# Editing a minibinder against a polyketide cyclase

The target is a polyketide cyclase from Actinomycetes.

Target sequence: MIEFPVVRAQSRVAPAFFHARWCDVATHPEWAPGMEYIRLDGPVRAGATGVMKTRDGVETPIRVSDLVPGAAFQDTVVLDGGELTVRHESHPDGTGSRLELHARIDGPRAAELYASMAGLDEVLAADLAGLIELVESEH

Starting minibinder: KKKLTLDPDDYDTSAFKAGLESNLELAKEQRGGEVANMTLKEFIKTPEGKEFVDWQLKRRGLSIDDVEIEIN

Structure prediction before any mutation:
Amino acid sequence: MIEFPVVRAQSRVAPAFFHARWCDVATHPEWAPGMEYIRLDGPVRAGATGVMKTRDGVETPIRVSDLVPGAAFQDTVVLDGGELTVRHESHPDGTGSRLELHARIDGPRAAELYASMAGLDEVLAADLAGLIELVESEH
Amino acid sequence: KKKLTLDPDDYDTSAFKAGLESNLELAKEQRGGEVANMTLKEFIKTPEGKEFVDWQLKRRGLSIDDVEIEIN
Repeated sequence: MIEFPVVRAQSRVAPAFFHARWCDVATHPEWAPGMEYIRLDGPVRAGATGVMKTRDGVETPIRVSDLVPGAAFQDTVVLDGGELTVRHESHPDGTGSRLELHARIDGPRAAELYASMAGLDEVLAADLAGLIELVESEH
Repeated sequence: KKKLTLDPDDYDTSAFKAGLESNLELAKEQRGGEVANMTLKEFIKTPEGKEFVDWQLKRRGLSIDDVEIEIN
């Protein structure tokens, strides 16, 4: 297992709104421009499976690997020789939110995959900033 | 009014219901007693629950004035 640097941010908007956006996976391309689509095979819940595609990549299996109401949404993408897991957390911070993204790679090719995805934490930070701008504009 | 049924087994509304459940769980953690035993059906009738529902409906191009929410 290899972990990327944690991505952290803040917003004046309450945590539930960010959690709701993460759970609504079909809307992720609205703030994550590198994402072409995410499509689940059924309703959003822990264990739900589906597919995702980045604009530059191929369609890959994805699953909702954890879902903690009001706190965390976690997805896991199946790669060649490993898995990429991103945990999206929202925490109360006064009337607003403290937001965290935790990305890690597991599997026999984790080191090779990690090297091939250098800068993923910077992409995640930009996507999170876009989400914050979008959510704040709705409030 | 158009009815919108929030059902965890329904593909189109499961994310809406998950977000609403998250809002209620957060309210229970932050305020306790007043809302500790509140159901989703009760929560959507409170000012806070209505605000969250309205926000979710606007993202779908709907207004809370035109929709009746049902919890399944």

All structures and binding outcomes here are computed predictions, not assay results.

1. Q: Could Arg59Gln give the binder a tighter hold on the target? A: No, the predicted hold is far looser. Arg59, in the binder's third helix, forms a salt bridge with target Asp24 and rests against target Arg21 despite their like charges. With glutamine, no reliable bound arrangement emerges, perhaps because a shorter, neutral side chain cannot replace that bridge.

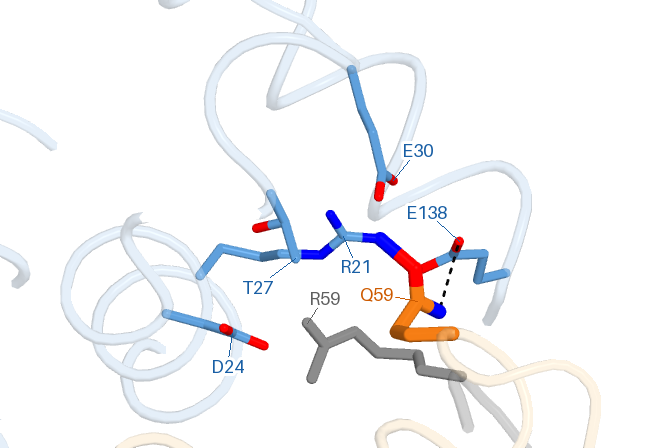
Arg59Gln, with the old side chain in gray, the new one in orange, and target residues including Arg21, Asp24 and Glu138 in blue. These views use one predicted model apiece and draw its polar contacts as dashes; the description keeps to bonds found in a majority of the models.

2. Q: Is the Trp55Lys variant worse at binding than the best design so far? A: Yes, it is predicted to be far worse. Trp55, also in the binder's third helix, lies against target Phe17, Ala20, Arg21 and His139 and hydrogen-bonds to Glu138. The lysine variant finds no convincing placement. A thin, charged chain probably cannot cover this broad patch.

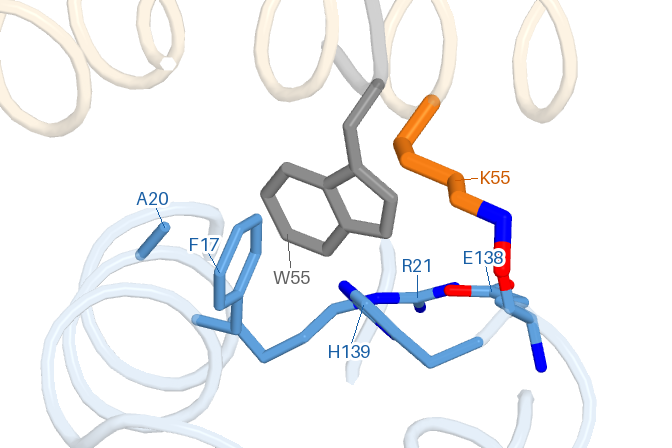
Trp55Lys beside target Phe17, Ala20, Arg21, Glu138 and His139.

3. Q: What happens to binding in the Trp55Leu variant? A: It likely drops sharply. Leucine is hydrophobic, yet the binder again has no dependable position on the target. This suggests that the patch around target Phe17 and His139 needs the flat face of an aromatic ring.

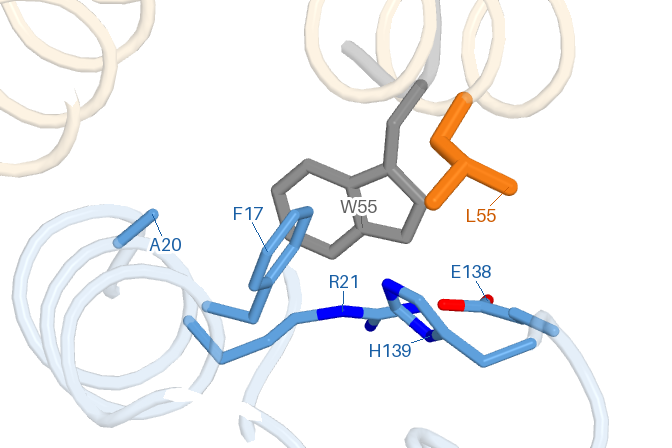
Trp55Leu beside target Phe17, Ala20, Arg21, Glu138 and His139.

4. Q: Does Asn23Ser reduce binding to the target? A: No, it increases predicted binding, and the edit is carried forward. Asn23, in the binder's first helix, presses against target Ala16, which serine only grazes. The smaller side chain may spare a polar amide from sitting against a methyl group that offers no hydrogen bond.

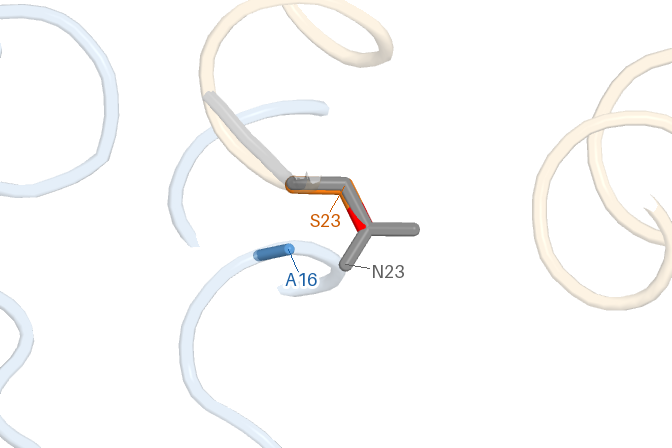
Asn23Ser next to target Ala16.

5. Q: Could Ser14Val with Gly19Lys give the binder a tighter hold? A: No, the modelled hold is much looser. In the binder's first helix, Ser14 touches target Pro43 and hydrogen-bonds to the Val44 backbone, while Gly19 skims target Ala20. The variant has no clear binding mode. Valine lacks the hydroxyl and lysine may crowd the interface, so either could be responsible.

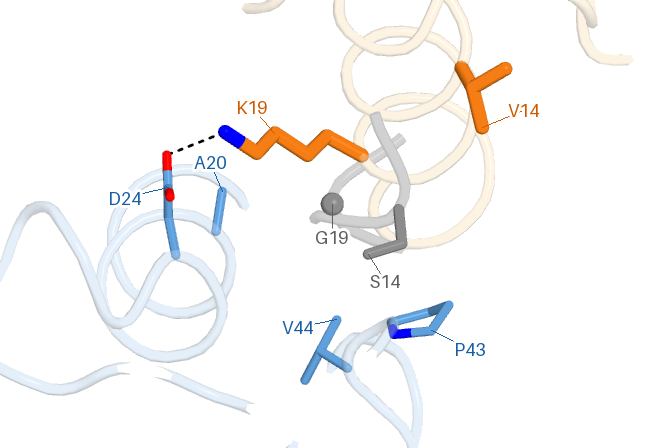
Gly19Lys and Ser14Val with target Ala20, Asp24, Pro43 and Val44.

6. Q: Is the variant with Tyr11Ile and Ser22Gln worse at binding than the best design so far? A: Yes, it is computed to be worse. At binder position 11, isoleucine keeps tyrosine's contact with target Gly42 but loses Leu40. Further along the first helix, Gln22 still hydrogen-bonds to target His19 but lacks serine's bond to the target Gly70 backbone. Either loss could matter.

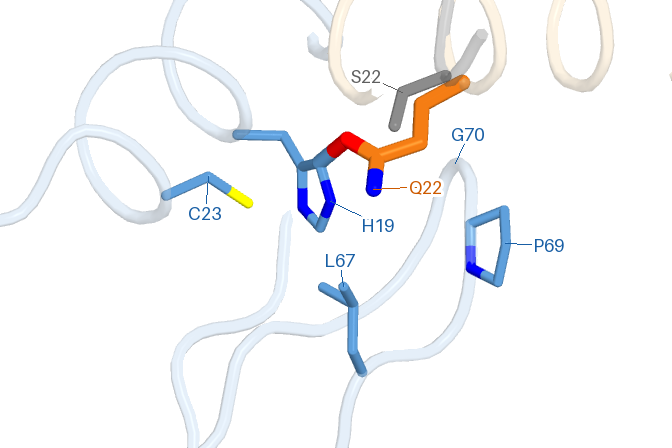
Ser22Gln among target His19, Cys23, Leu67, Pro69 and Gly70.

7. Q: What happens to binding in the Ser22Val variant? A: It likely goes down. Valine still sits against target His19 and Pro69, but the hydrogen bonds to His19 and the Gly70 backbone are gone. That points to the hydroxyl as the useful part of binder Ser22.

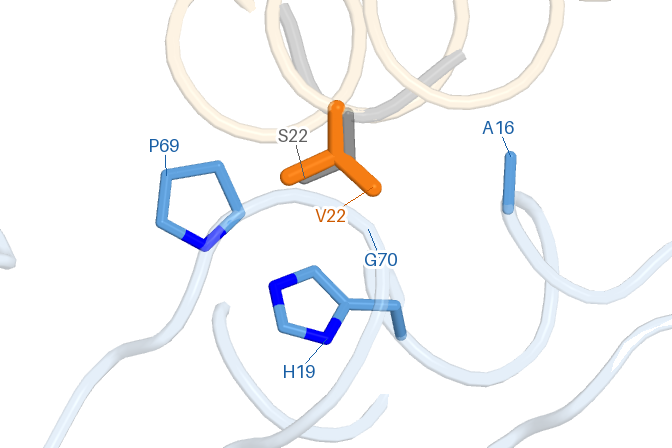
Ser22Val among target Ala16, His19, Pro69 and Gly70.

8. Q: Does Asp9Met reduce binding to the target? A: No, predicted binding holds, though the edit is not kept. This binder loop position gives up a salt bridge with target Arg45, and methionine only brushes target Pro43. Meanwhile, binder Tyr11 gains hydrogen bonds to target Asp24 and the Val25 backbone, which may offset the loss.

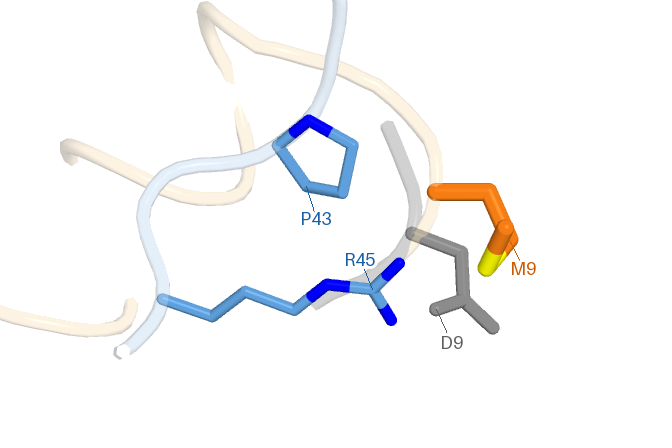
Asp9Met near target Pro43 and Arg45.

9. Q: Could Leu6Ile with Gln56Tyr give the binder a tighter hold? A: Yes, a tighter hold is predicted, and both edits are kept. Neither Ile6, in a binder loop, nor Tyr56, in the third helix, consistently touches the target, although Gln56 grazed target Ala20. The binder's loop releases target Arg45, and binder Tyr11 bonds to target Asp24 and the Val25 backbone. The same exchange brings no gain in trial 8, so contacts alone don't explain this one.

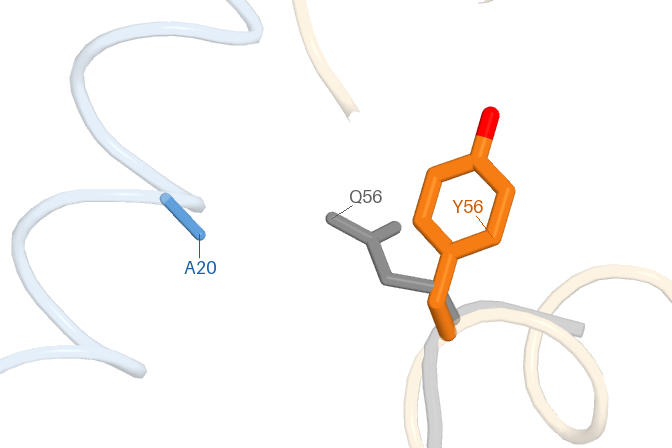
Gln56Tyr near target Ala20.

10. Q: Is the variant with Ser14Gln and Arg59Ile worse at binding than the best design so far? A: Yes, it is expected to be much worse. The edits remove both the serine that bonds to the target Val44 backbone and the arginine that pairs with target Asp24, and no trustworthy complex results. Trial 1 suggests that losing the arginine could be enough.

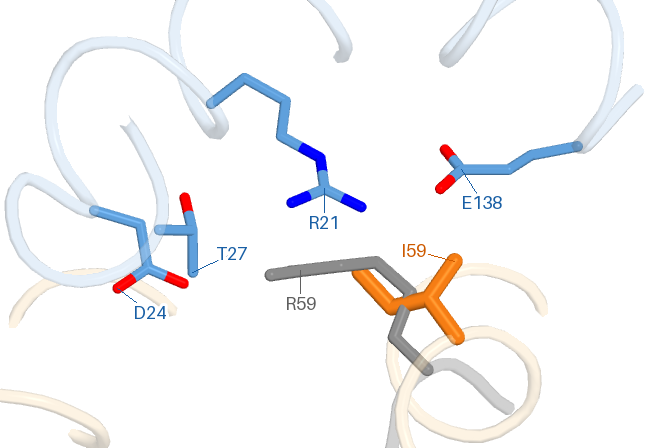
Arg59Ile with target Arg21, Asp24, Thr27 and Glu138.

11. Q: What happens to binding in the Glu25Tyr variant? A: It likely falls. At this first-helix position, both side chains only skim target Pro69. Elsewhere, binder Tyr11 loses its bonds to target Asp24 and Val25, while binder Asp9 regains target Arg45. The cost may come from that shift, since little changes locally.

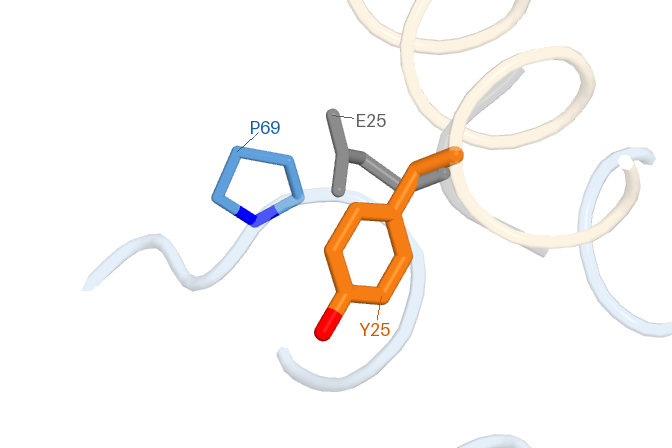
Glu25Tyr next to target Pro69.

12. Q: Does Leu26Phe reduce binding to the target? A: No, computed binding increases, and the edit joins the best design so far. Leucine, in the binder's first helix, contacts target Pro15, Ala16, Gly70 and Pro92. Phenylalanine keeps these and also reaches target Ser90. Its larger ring probably fills the site better, and aromatic faces tend to sit well against prolines.

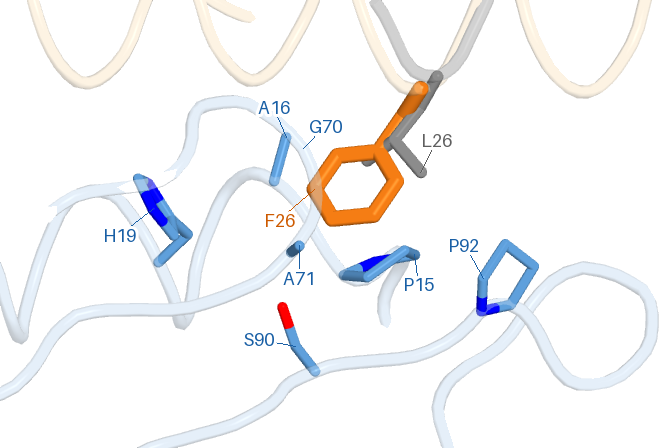
Leu26Phe among target residues including Pro15, Ala16, Gly70, Ser90 and Pro92.

13. Q: Could Gly19Ala give the binder a tighter hold? A: No, the predicted hold is looser. The added methyl makes fuller contact with target Ala20, but binder Tyr11 loses its bonds to target Asp24 and Val25. Even a small side chain here may nudge the first helix out of place.

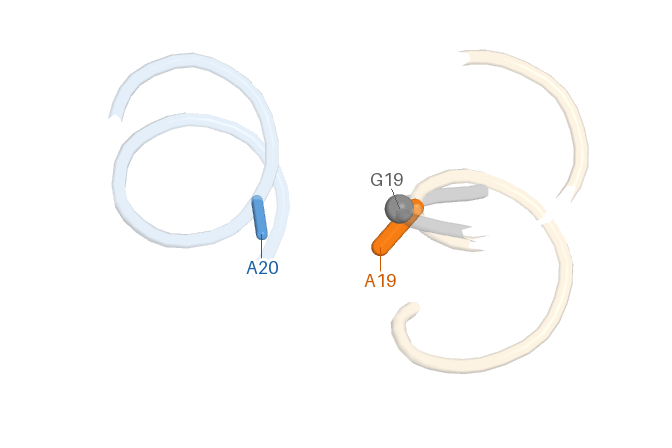
Gly19Ala next to target Ala20.

14. Q: Is the variant with Asp9Ser and Tyr11Phe worse at binding than the best design so far? A: Yes, it is modelled as worse. Binder position 9 brushes target Pro43 either way. Binder Tyr11 hydrogen-bonds to target Asp24 and the Val25 and Ala26 backbones, whereas phenylalanine merely rests on target Leu40 and Gly42. The missing hydroxyl is a plausible cause, though the paired edits leave that unproven.

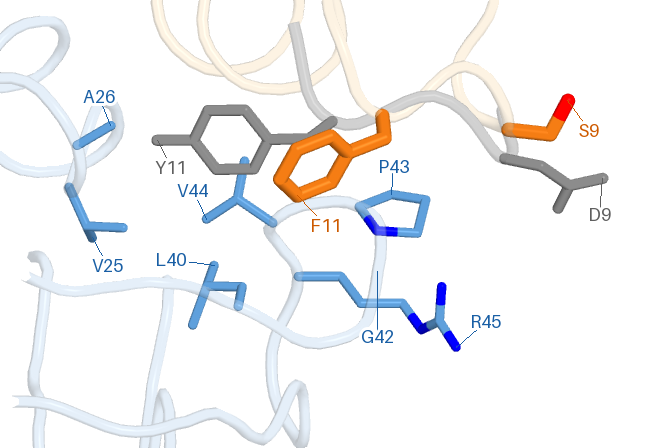
Tyr11Phe and Asp9Ser with target residues including Val25, Ala26, Leu40, Gly42 and Pro43.

15. Q: What happens to binding with Phe26Leu and Ile64Phe? A: It likely falls steeply. Returning to leucine gives up the contact with target Ser90, while binder loop position 64 makes no lasting target contact with either side chain. The drop is larger than the gain in trial 12, hinting that Ile64Phe also costs something, perhaps by disturbing the binder's fold.

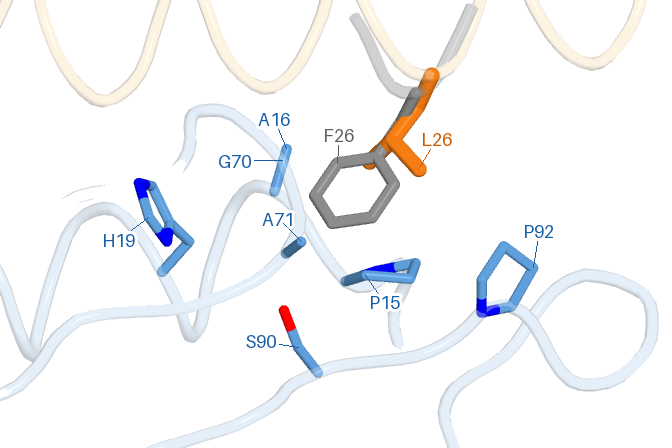
Phe26Leu among target residues including Pro15, Ala16, Gly70, Ser90 and Pro92.

16. Q: Does Ala18Asn reduce binding to the target? A: Yes, it greatly reduces predicted binding. Ala18, in the binder's first helix, sits against target Cys23. Asparagine instead touches target Leu67 and bonds to the Val44 backbone, while binder Tyr11 loses its bonds to target Asp24 and Val25. Making room for the larger side chain seems to cost more than the new bond returns.

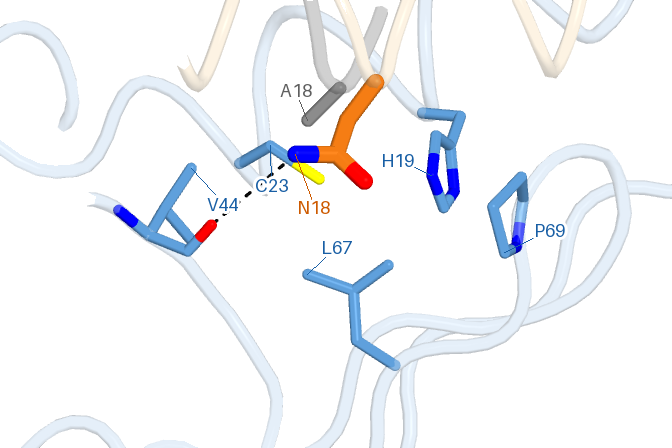
Ala18Asn with target His19, Cys23, Val44, Leu67 and Pro69.

17. Q: Could Ala18Arg with Glu25Gln give the binder a tighter hold? A: No, a far looser hold is expected. Arginine keeps target Cys23 and adds Val44 and Leu67, while binder position 25 moves from target Pro69 to Gly70. However, binder Ser22 loses its bond to target Gly70, and binder Phe26 loses target Ser90. Crowding at position 18 would fit trial 16, although Glu25Gln may contribute.

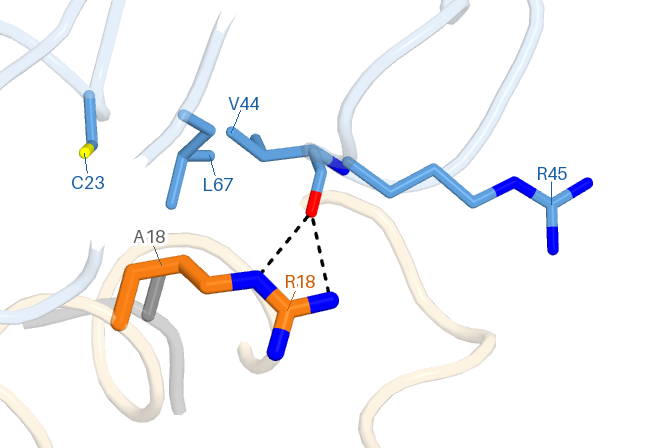
Ala18Arg with target Cys23, Val44, Arg45 and Leu67.

18. Q: Is the variant with Ala15Leu and Trp55Tyr worse at binding than the best design so far? A: No, they are predicted to be comparable, and neither edit is kept. Tyrosine retains target Phe17 and His139 but loses Ala20, Arg21 and the bond to Glu138. Leucine, in the first helix, extends from target Asp24 to Cys23 and Val44, and binder Arg59 gains a salt bridge with target Glu138. These additions may compensate for the smaller ring.

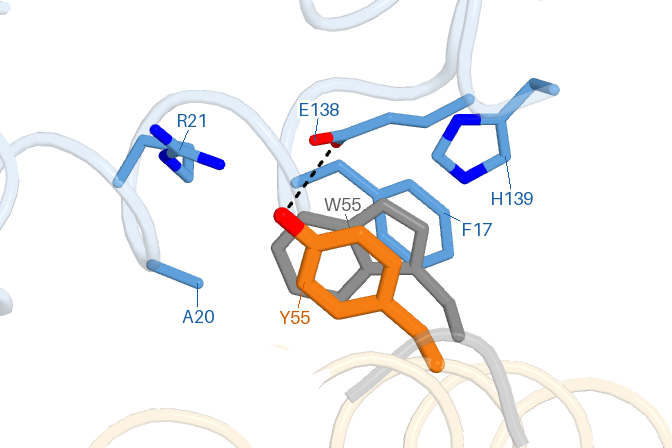
Trp55Tyr beside target Phe17, Ala20, Arg21, Glu138 and His139.

19. Q: What happens to binding in the Phe52Thr variant? A: It likely goes down a long way. Phe52, in the binder's third helix, covers target Phe17 and Ala20, while threonine scarcely reaches Phe17. A small polar side chain probably leaves this hydrophobic surface poorly buried.

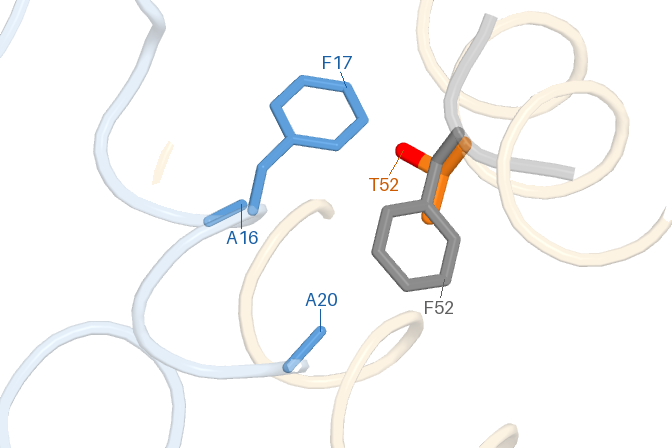
Phe52Thr beside target Ala16, Phe17 and Ala20.

The best design overall comes from trial 12 and carries Leu6Ile, Asn23Ser, Leu26Phe and Gln56Tyr. It is predicted to bind far better than the start, with a confidently modelled interface.

Final sequence: KKKLTIDPDDYDTSAFKAGLESSLEFAKEQRGGEVANMTLKEFIKTPEGKEFVDWYLKRRGLSIDDVEIEIN

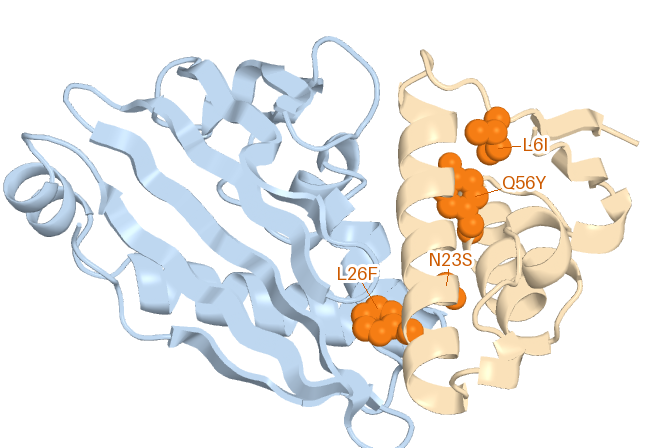
The whole final complex, with the target in pale blue, the binder in pale orange and side chains that differ from the start as orange spheres.

So what does this target want from a binder? On the third helix, the predictions favor aromatic rings at positions 52 and 55, covering the patch around target Phe17, and Arg59 paired with target Asp24. Tryptophan suits position 55, and tyrosine is tolerated there alongside Ala15Leu.

On the binder's first helix, they favor Phe26 against target Pro15 and Pro92, together with hydroxyl-bearing side chains: Tyr11 for target Asp24 and the neighboring backbone, Ser14 for the target Val44 backbone, and Ser22 for target His19 and Gly70. Positions 11 and 14 are only edited in pairs with others, so that evidence is less direct. Binder positions 18, 19 and 23 do best small, as alanine, glycine and serine.

The predictions argue against removing the third helix's interface rings or Arg59, giving up those hydroxyls, or adding bulk at positions 18 and 19, where new contacts come at the expense of others along the helix.